Client: The target is prefoldin subunit 1 from Sordariomycetes: MSISNEALSKLIQEIELKSIQAQQQISMVRSQQASKQREMRLAELTRSEISSLPTETPVYEGLGKMFVLTPASDLNNKLGKQVKELGTDIENLGKRLHYLETTAKNSQSHIDQILKRGDA

The starting minibinder is: SALEELLAEFLEIASEEGDSVEDARKVIREIVEAARERGVEVVAAEVTDEFLVYLVRSKEGLALLTQPVRQ

Here is the predicted structure of the unmutated complex.
Amino acid sequence: MSISNEALSKLIQEIELKSIQAQQQISMVRSQQASKQREMRLAELTRSEISSLPTETPVYEGLGKMFVLTPASDLNNKLGKQVKELGTDIENLGKRLHYLETTAKNSQSHIDQILKRGDA
Amino acid sequence: SALEELLAEFLEIASEEGDSVEDARKVIREIVEAARERGVEVVAAEVTDEFLVYLVRSKEGLALLTQPVRQ
């Protein structure tokens, strides 16, 4: 059973488009992961700064257009939860990234196999 | 206090800025300059997909400033 040259060309084009889409998603996921890593690093740094302050040092949170005096222990606890959630998000993005990279690699390998077997 | 004055200026700067990455960098530079003028240390400033976040410190206290990034 042979495939026409037109059908083969359309199949290869579809696989190439999916590979390009996967590469675009890879770039987006990498950016999201880097952003969450920066956010987690800042939260960890903020917790370190809080722990080095005298006990009665005022701590403020600016949220949008509001400023709230916040007990250091409350902010520390909030940041601890945030670090855990960001860690989970980073791990999940890493799994998604691996899936996308594997899909793109397999699509390219599939095209190579088709071209190798379709030359006649 | 110097910290409270910086927080007030942060609100003014944030309300004037737009919603692009270039605007986010401009906001960061303006906040850093305003902090320098008031003797407030900027410990860190980060841009994430969703937020501009600043950690600032003075003898009077510590502030974590978070502003949504408009997209």

How does it sit?

Consultant: The binder's third strand pairs with the target backbone from Pro58 to Gly64. Its first helix covers target Tyr60, Lys65 and Phe67, while its sheet lies against the target helix from Ser35 to Glu49. All structures and binding outcomes here are computed, not measured.

Client: Binder loop residue Glu60 grazes target Pro58. What's the verdict on glutamate 60 to isoleucine?

Consultant: Unfavourable, with far weaker predicted binding. No reliable pose emerges, so contacts can't explain it; perhaps this loop needs a polar residue.

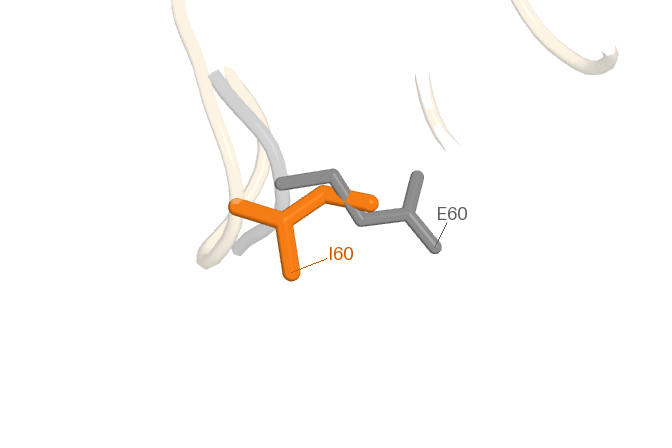
Glutamate 60 to isoleucine, with the old side chain gray and the new orange; target residues, blue elsewhere, are too distant to appear. These views use one predicted model apiece and draw its polar contacts as dashes; some don't hold up in repeat predictions, and the text doesn't count them.

Client: Binder loop residue Gly18 has no stable contact, and third-strand Leu65 touches target Phe67. What consequence do glycine 18 to proline and leucine 65 to phenylalanine have?

Consultant: Predicted binding becomes stronger, making this mutant the current lead. Phe65 meets target Gly62 and Phe67, and binder Ser15 gains a backbone hydrogen bond to target Lys65. Fuller aromatic packing or a stiffer loop could be responsible.

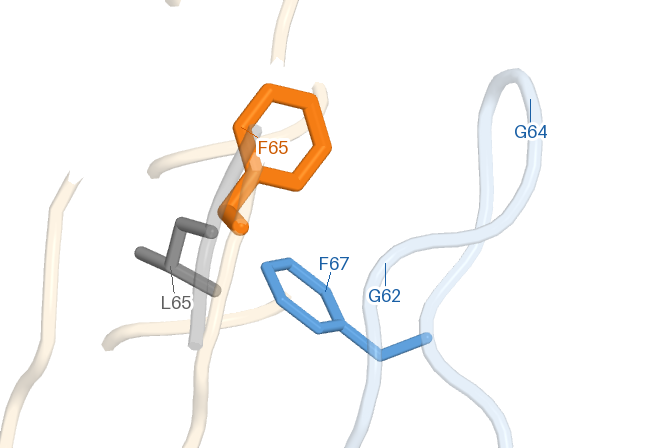
Leucine 65 to phenylalanine, with target Gly62, Gly64 and Phe67.

Client: Binder helix residue Leu11 touches target Lys65, Met66 and Phe67; first-strand Val43 touches target Leu45 and Glu49. Would leucine 11 to methionine with valine 43 to phenylalanine strengthen the grip?

Consultant: No, the modelled grip weakens greatly, with no dependable pose. Crowding is plausible, though neither mutation can be blamed alone.

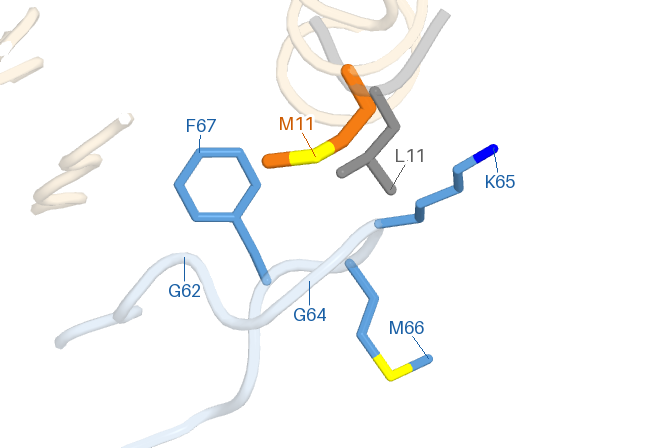
Leucine 11 to methionine, with target Lys65, Met66 and Phe67.

Client: Back to binder Glu60, at the edge of target Pro58. How would you classify glutamate 60 to aspartate: binding increased, decreased or unchanged?

Consultant: Essentially unchanged in the prediction. The faint contact persists. Unlike isoleucine, aspartate keeps the charge, which may suit this loop.

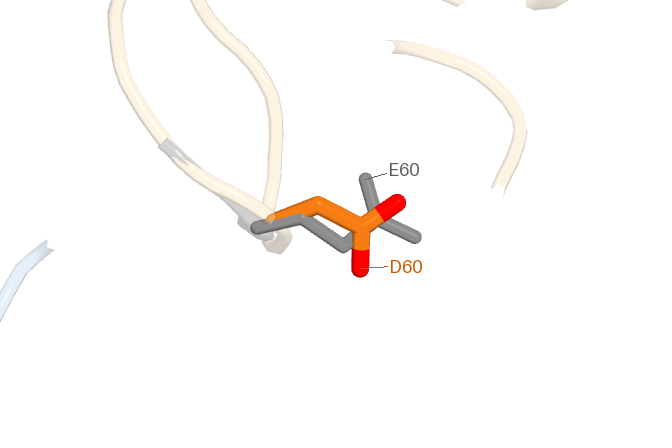
Glutamate 60 to aspartate, with no target residue near enough to draw.

Client: Binder helix residue Phe10 rests on target Phe67. Can phenylalanine 10 to isoleucine be regarded as beneficial?

Consultant: No, it is predicted to be inconsequential. Isoleucine also reaches Phe67, suggesting that a ring is unnecessary.

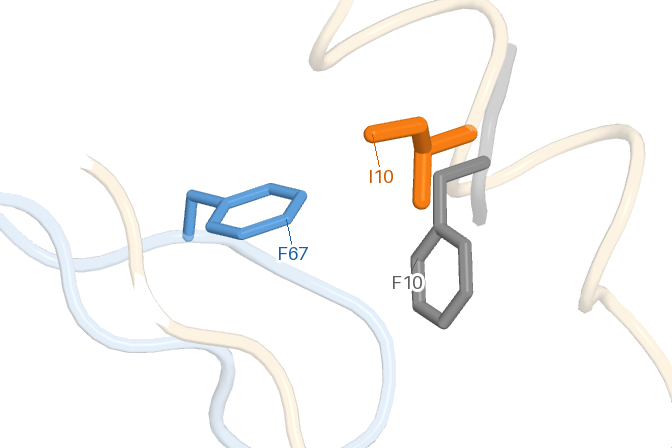
Phenylalanine 10 to isoleucine, with target Phe67.

Client: Binder loop residue Ser15 has that backbone bond to target Lys65, and second-strand Tyr54 brushes target Phe67. Does serine 15 to aspartate with tyrosine 54 to isoleucine reduce affinity?

Consultant: No, computed affinity increases, and both join the current lead. Asp15 keeps the bond and adds a salt bridge to Lys65, while Ile54 has no lasting contact. The charge pairing probably helps, but its effect isn't isolated.

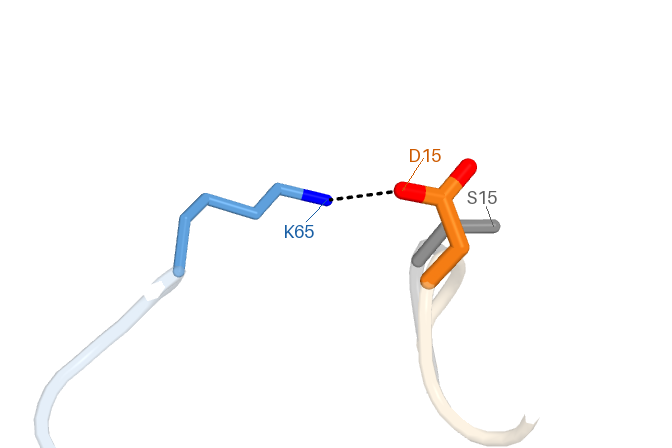
Serine 15 to aspartate, with target Lys65.

Client: In the binder's third strand, Gly61 skims target Thr57 and Pro58. Leu64 pairs with the backbone of target Tyr60 and Gly62 and touches target Leu75. What's the verdict on glycine 61 to valine with leucine 64 to serine?

Consultant: Very unfavourable for predicted binding, leaving no trustworthy pose. Valine may strain the start of the strand, or serine may sacrifice packing.

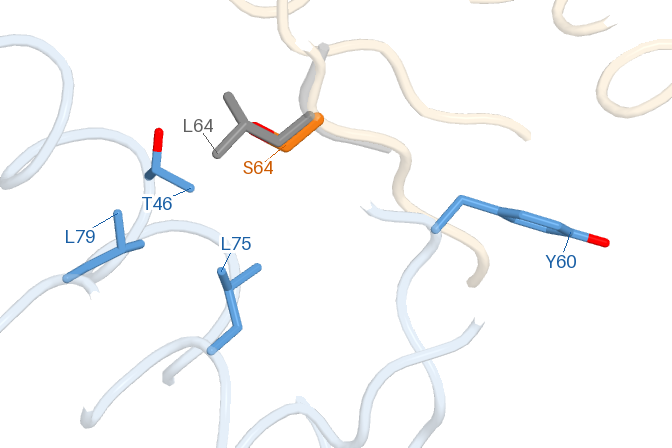
Leucine 64 to serine, with target Thr46, Tyr60, Leu75 and Leu79.

Client: Binder loop residue Asp49 now hardly reaches target Ser35. What consequence does aspartate 49 to asparagine have?

Consultant: Practically none for expected binding. Asparagine sits more fully against Ser35, and the charge appears dispensable.

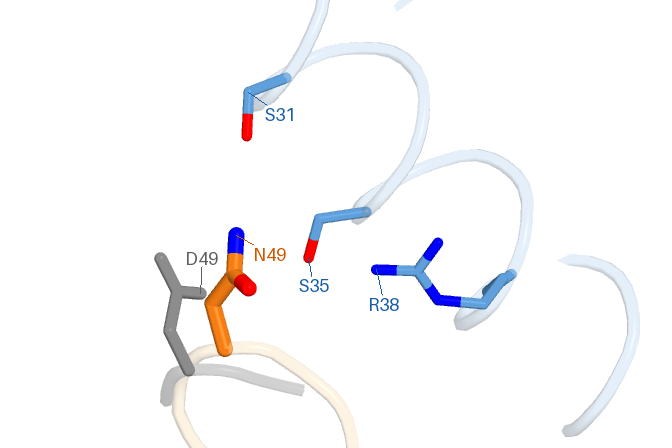
Aspartate 49 to asparagine, with target Ser31, Ser35 and Arg38.

Client: Binder helix residue Leu3 lies against target Tyr60. Would leucine 3 to isoleucine strengthen the grip?

Consultant: No, it weakens the predicted grip. Ile3 still touches Tyr60, and binder Glu4 gains a hydrogen bond to it, so contacts don't explain the loss. Isoleucine's branching near the backbone may suit the helix less.

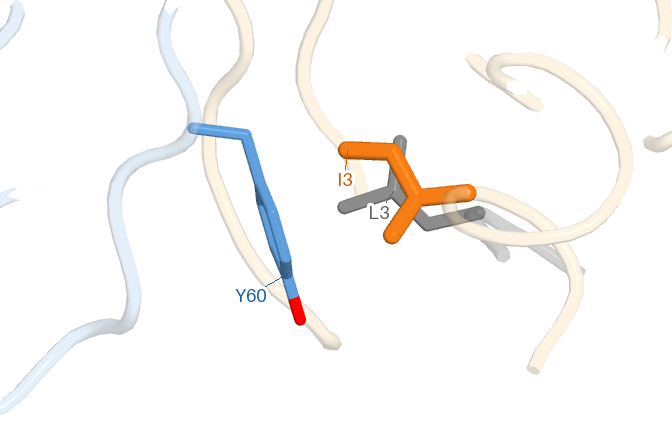
Leucine 3 to isoleucine, with target Tyr60.

Client: Binder Phe10 still sits on target Phe67. How would you classify binding after phenylalanine 10 to histidine?

Consultant: Sharply decreased, by prediction, although histidine keeps the contact. Since isoleucine is tolerated, hydrophobicity seems to matter more than a ring.

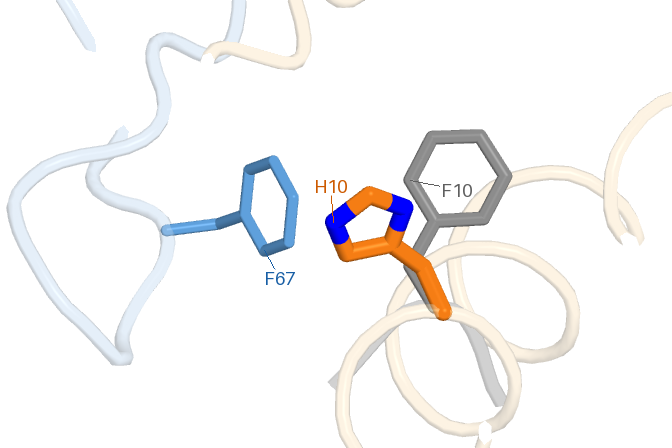
Phenylalanine 10 to histidine, with target Phe67.

Client: Val53, in the binder's second strand, presses on target Leu42. Can valine 53 to glycine be regarded as beneficial?

Consultant: Yes, it benefits modelled binding and enters the current lead. Gly53 only grazes Leu42, but binder Glu46 gains a salt bridge and Val47 a backbone hydrogen bond to target Arg38, while binder Thr48 hydrogen-bonds to target Ser35. Removing bulk may let the neighbouring strand settle against the target helix.

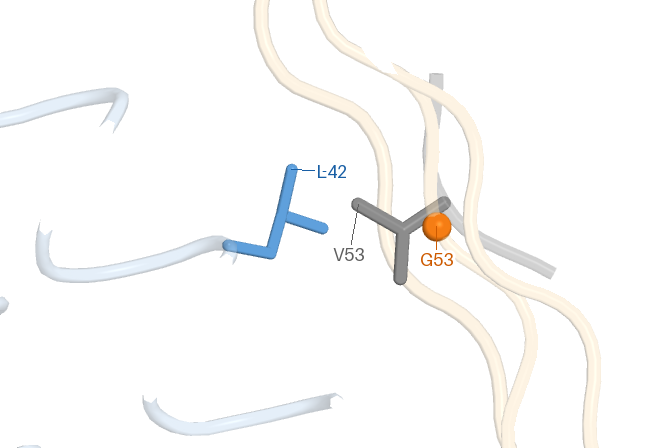
Valine 53 to glycine, with target Leu42.

Client: The binder's second-strand Phe51 covers target Glu39 and Leu42, and its third-strand Thr66 brushes that leucine. Does phenylalanine 51 to serine with threonine 66 to methionine reduce affinity?

Consultant: Yes, predicted affinity decreases. Ser51 loses contact, and although Met66 takes over Glu39 and Leu42, the salt bridge and backbone bond to target Arg38 disappear. Methionine may be an imperfect substitute for the ring's support.

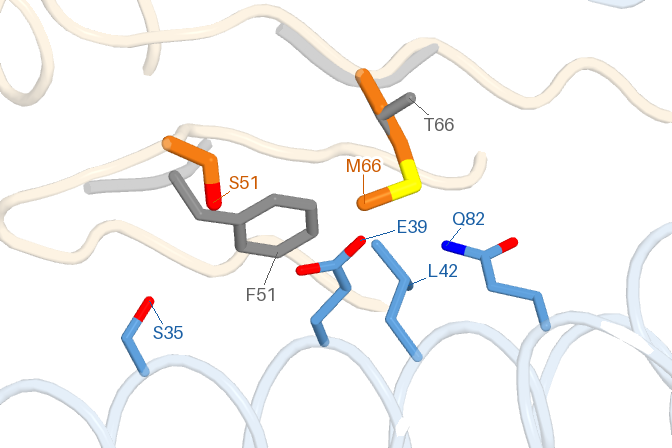
Phenylalanine 51 to serine and threonine 66 to methionine, with target Ser35, Glu39, Leu42 and Gln82.

Client: The binder's third-strand Ala63 skims target Tyr60 and Phe67, while its Leu64 now touches target Leu42, Thr46 and Leu79. What's the verdict on alanine 63 to glycine with leucine 64 to arginine?

Consultant: Neutral, with predicted binding about the same. Arg64 retains the backbone pairing and Leu79 contact, and hydrogen-bonds to Thr46. Its long carbon stem may provide packing that serine cannot.

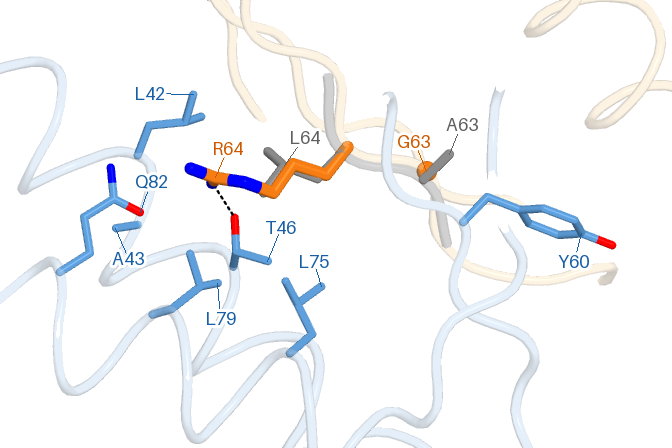
Alanine 63 to glycine and leucine 64 to arginine, with target Leu42, Thr46, Tyr60 and Leu79.

Client: Binder Leu3 touches target Tyr60; first-strand Thr48 hydrogen-bonds to target Ser35 and touches target Arg38. What consequence do leucine 3 to aspartate and threonine 48 to glutamine have?

Consultant: Computed binding becomes weaker. Asp3 leaves Tyr60, and Gln48 lies against target Ala34, Ser35 and Arg38 without threonine's hydrogen bond. Either loss could matter.

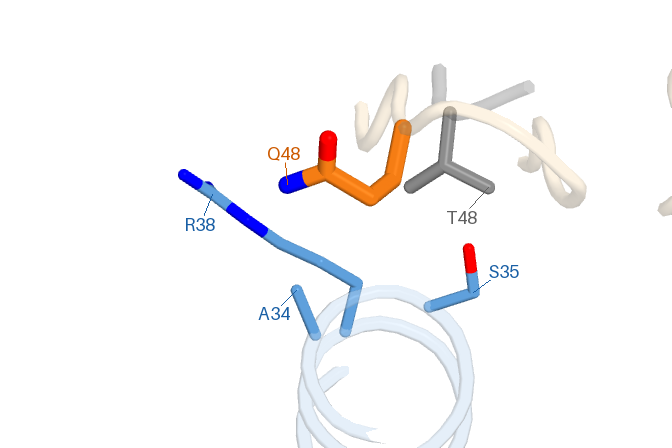
Threonine 48 to glutamine, with target Ala34, Ser35 and Arg38.

Client: In the binder's first strand, Ala44 lightly meets target Leu42 and Leu45, and Glu46 forms a salt bridge with target Arg38. Would alanine 44 to histidine with glutamate 46 to aspartate strengthen the grip?

Consultant: No, predicted binding stays roughly where it is. His44 nestles against both leucines and Asp46 keeps the bridge, but binder Val47 loses its backbone bond, perhaps cancelling any gain.

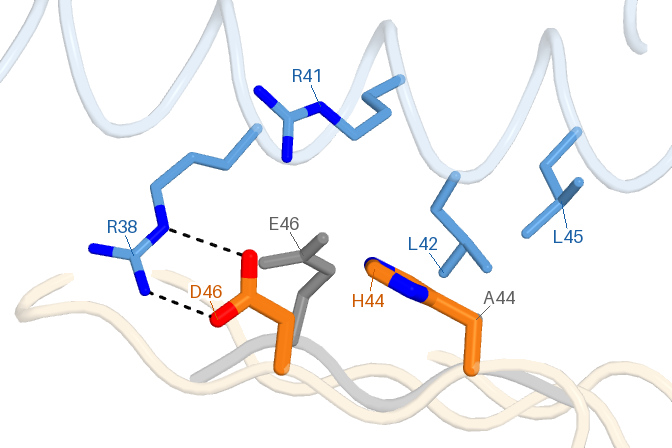
Alanine 44 to histidine and glutamate 46 to aspartate, with target Arg38, Arg41, Leu42 and Leu45.

Client: Binder loop residue Glu50 touches target Gln32 and Ser35. How would you classify glutamate 50 to aspartate?

Consultant: Expected binding is about unchanged. The shorter side chain only brushes Ser35, suggesting those contacts contribute little.

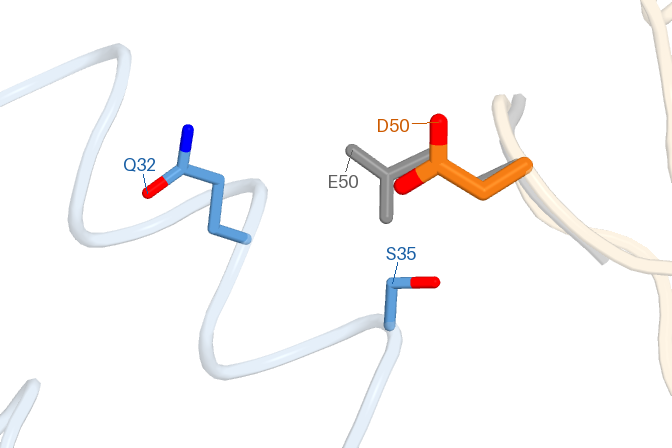
Glutamate 50 to aspartate, with target Gln32 and Ser35.

Client: Which design is best overall?

Consultant: The current lead, carrying Asp15, Pro18, Gly53, Ile54 and Phe65. It is predicted to bind far better than the start, with a confidently modelled interface: SALEELLAEFLEIADEEPDSVEDARKVIREIVEAARERGVEVVAAEVTDEFLGILVRSKEGLALFTQPVRQ

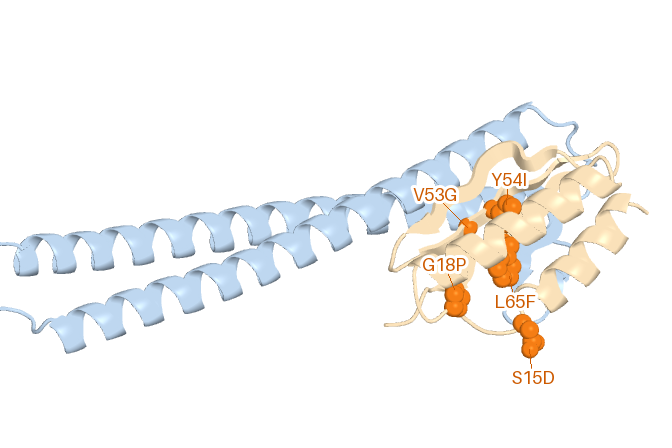
The final complex, with the target pale blue, the binder pale orange and side chains that differ from the start as orange spheres.

Client: What does this target want from a binder?

Consultant: The predictions favour backbone pairing through binder Leu62 and Leu64, with hydrophobic binder residues at 3, 7, 10, 11 and 65 around target Tyr60 and Phe67. Leucine is preferred at 3, isoleucine can serve at 10, and a long side chain seems to suit 64.

In the favoured design, binder Asp15, Glu46 and Arg57 pair with target Lys65, Arg38 and Glu49, respectively. Along the target helix, it uses glycine at binder position 53, packing from Phe51 and a hydrogen bond from Thr48.

The predictions argue against histidine at binder position 10 and isoleucine in place of the acid at 60. Paired mutations also caution, less conclusively, against methionine at 11, extra bulk at 43 or 61, and serine at 51 or 64.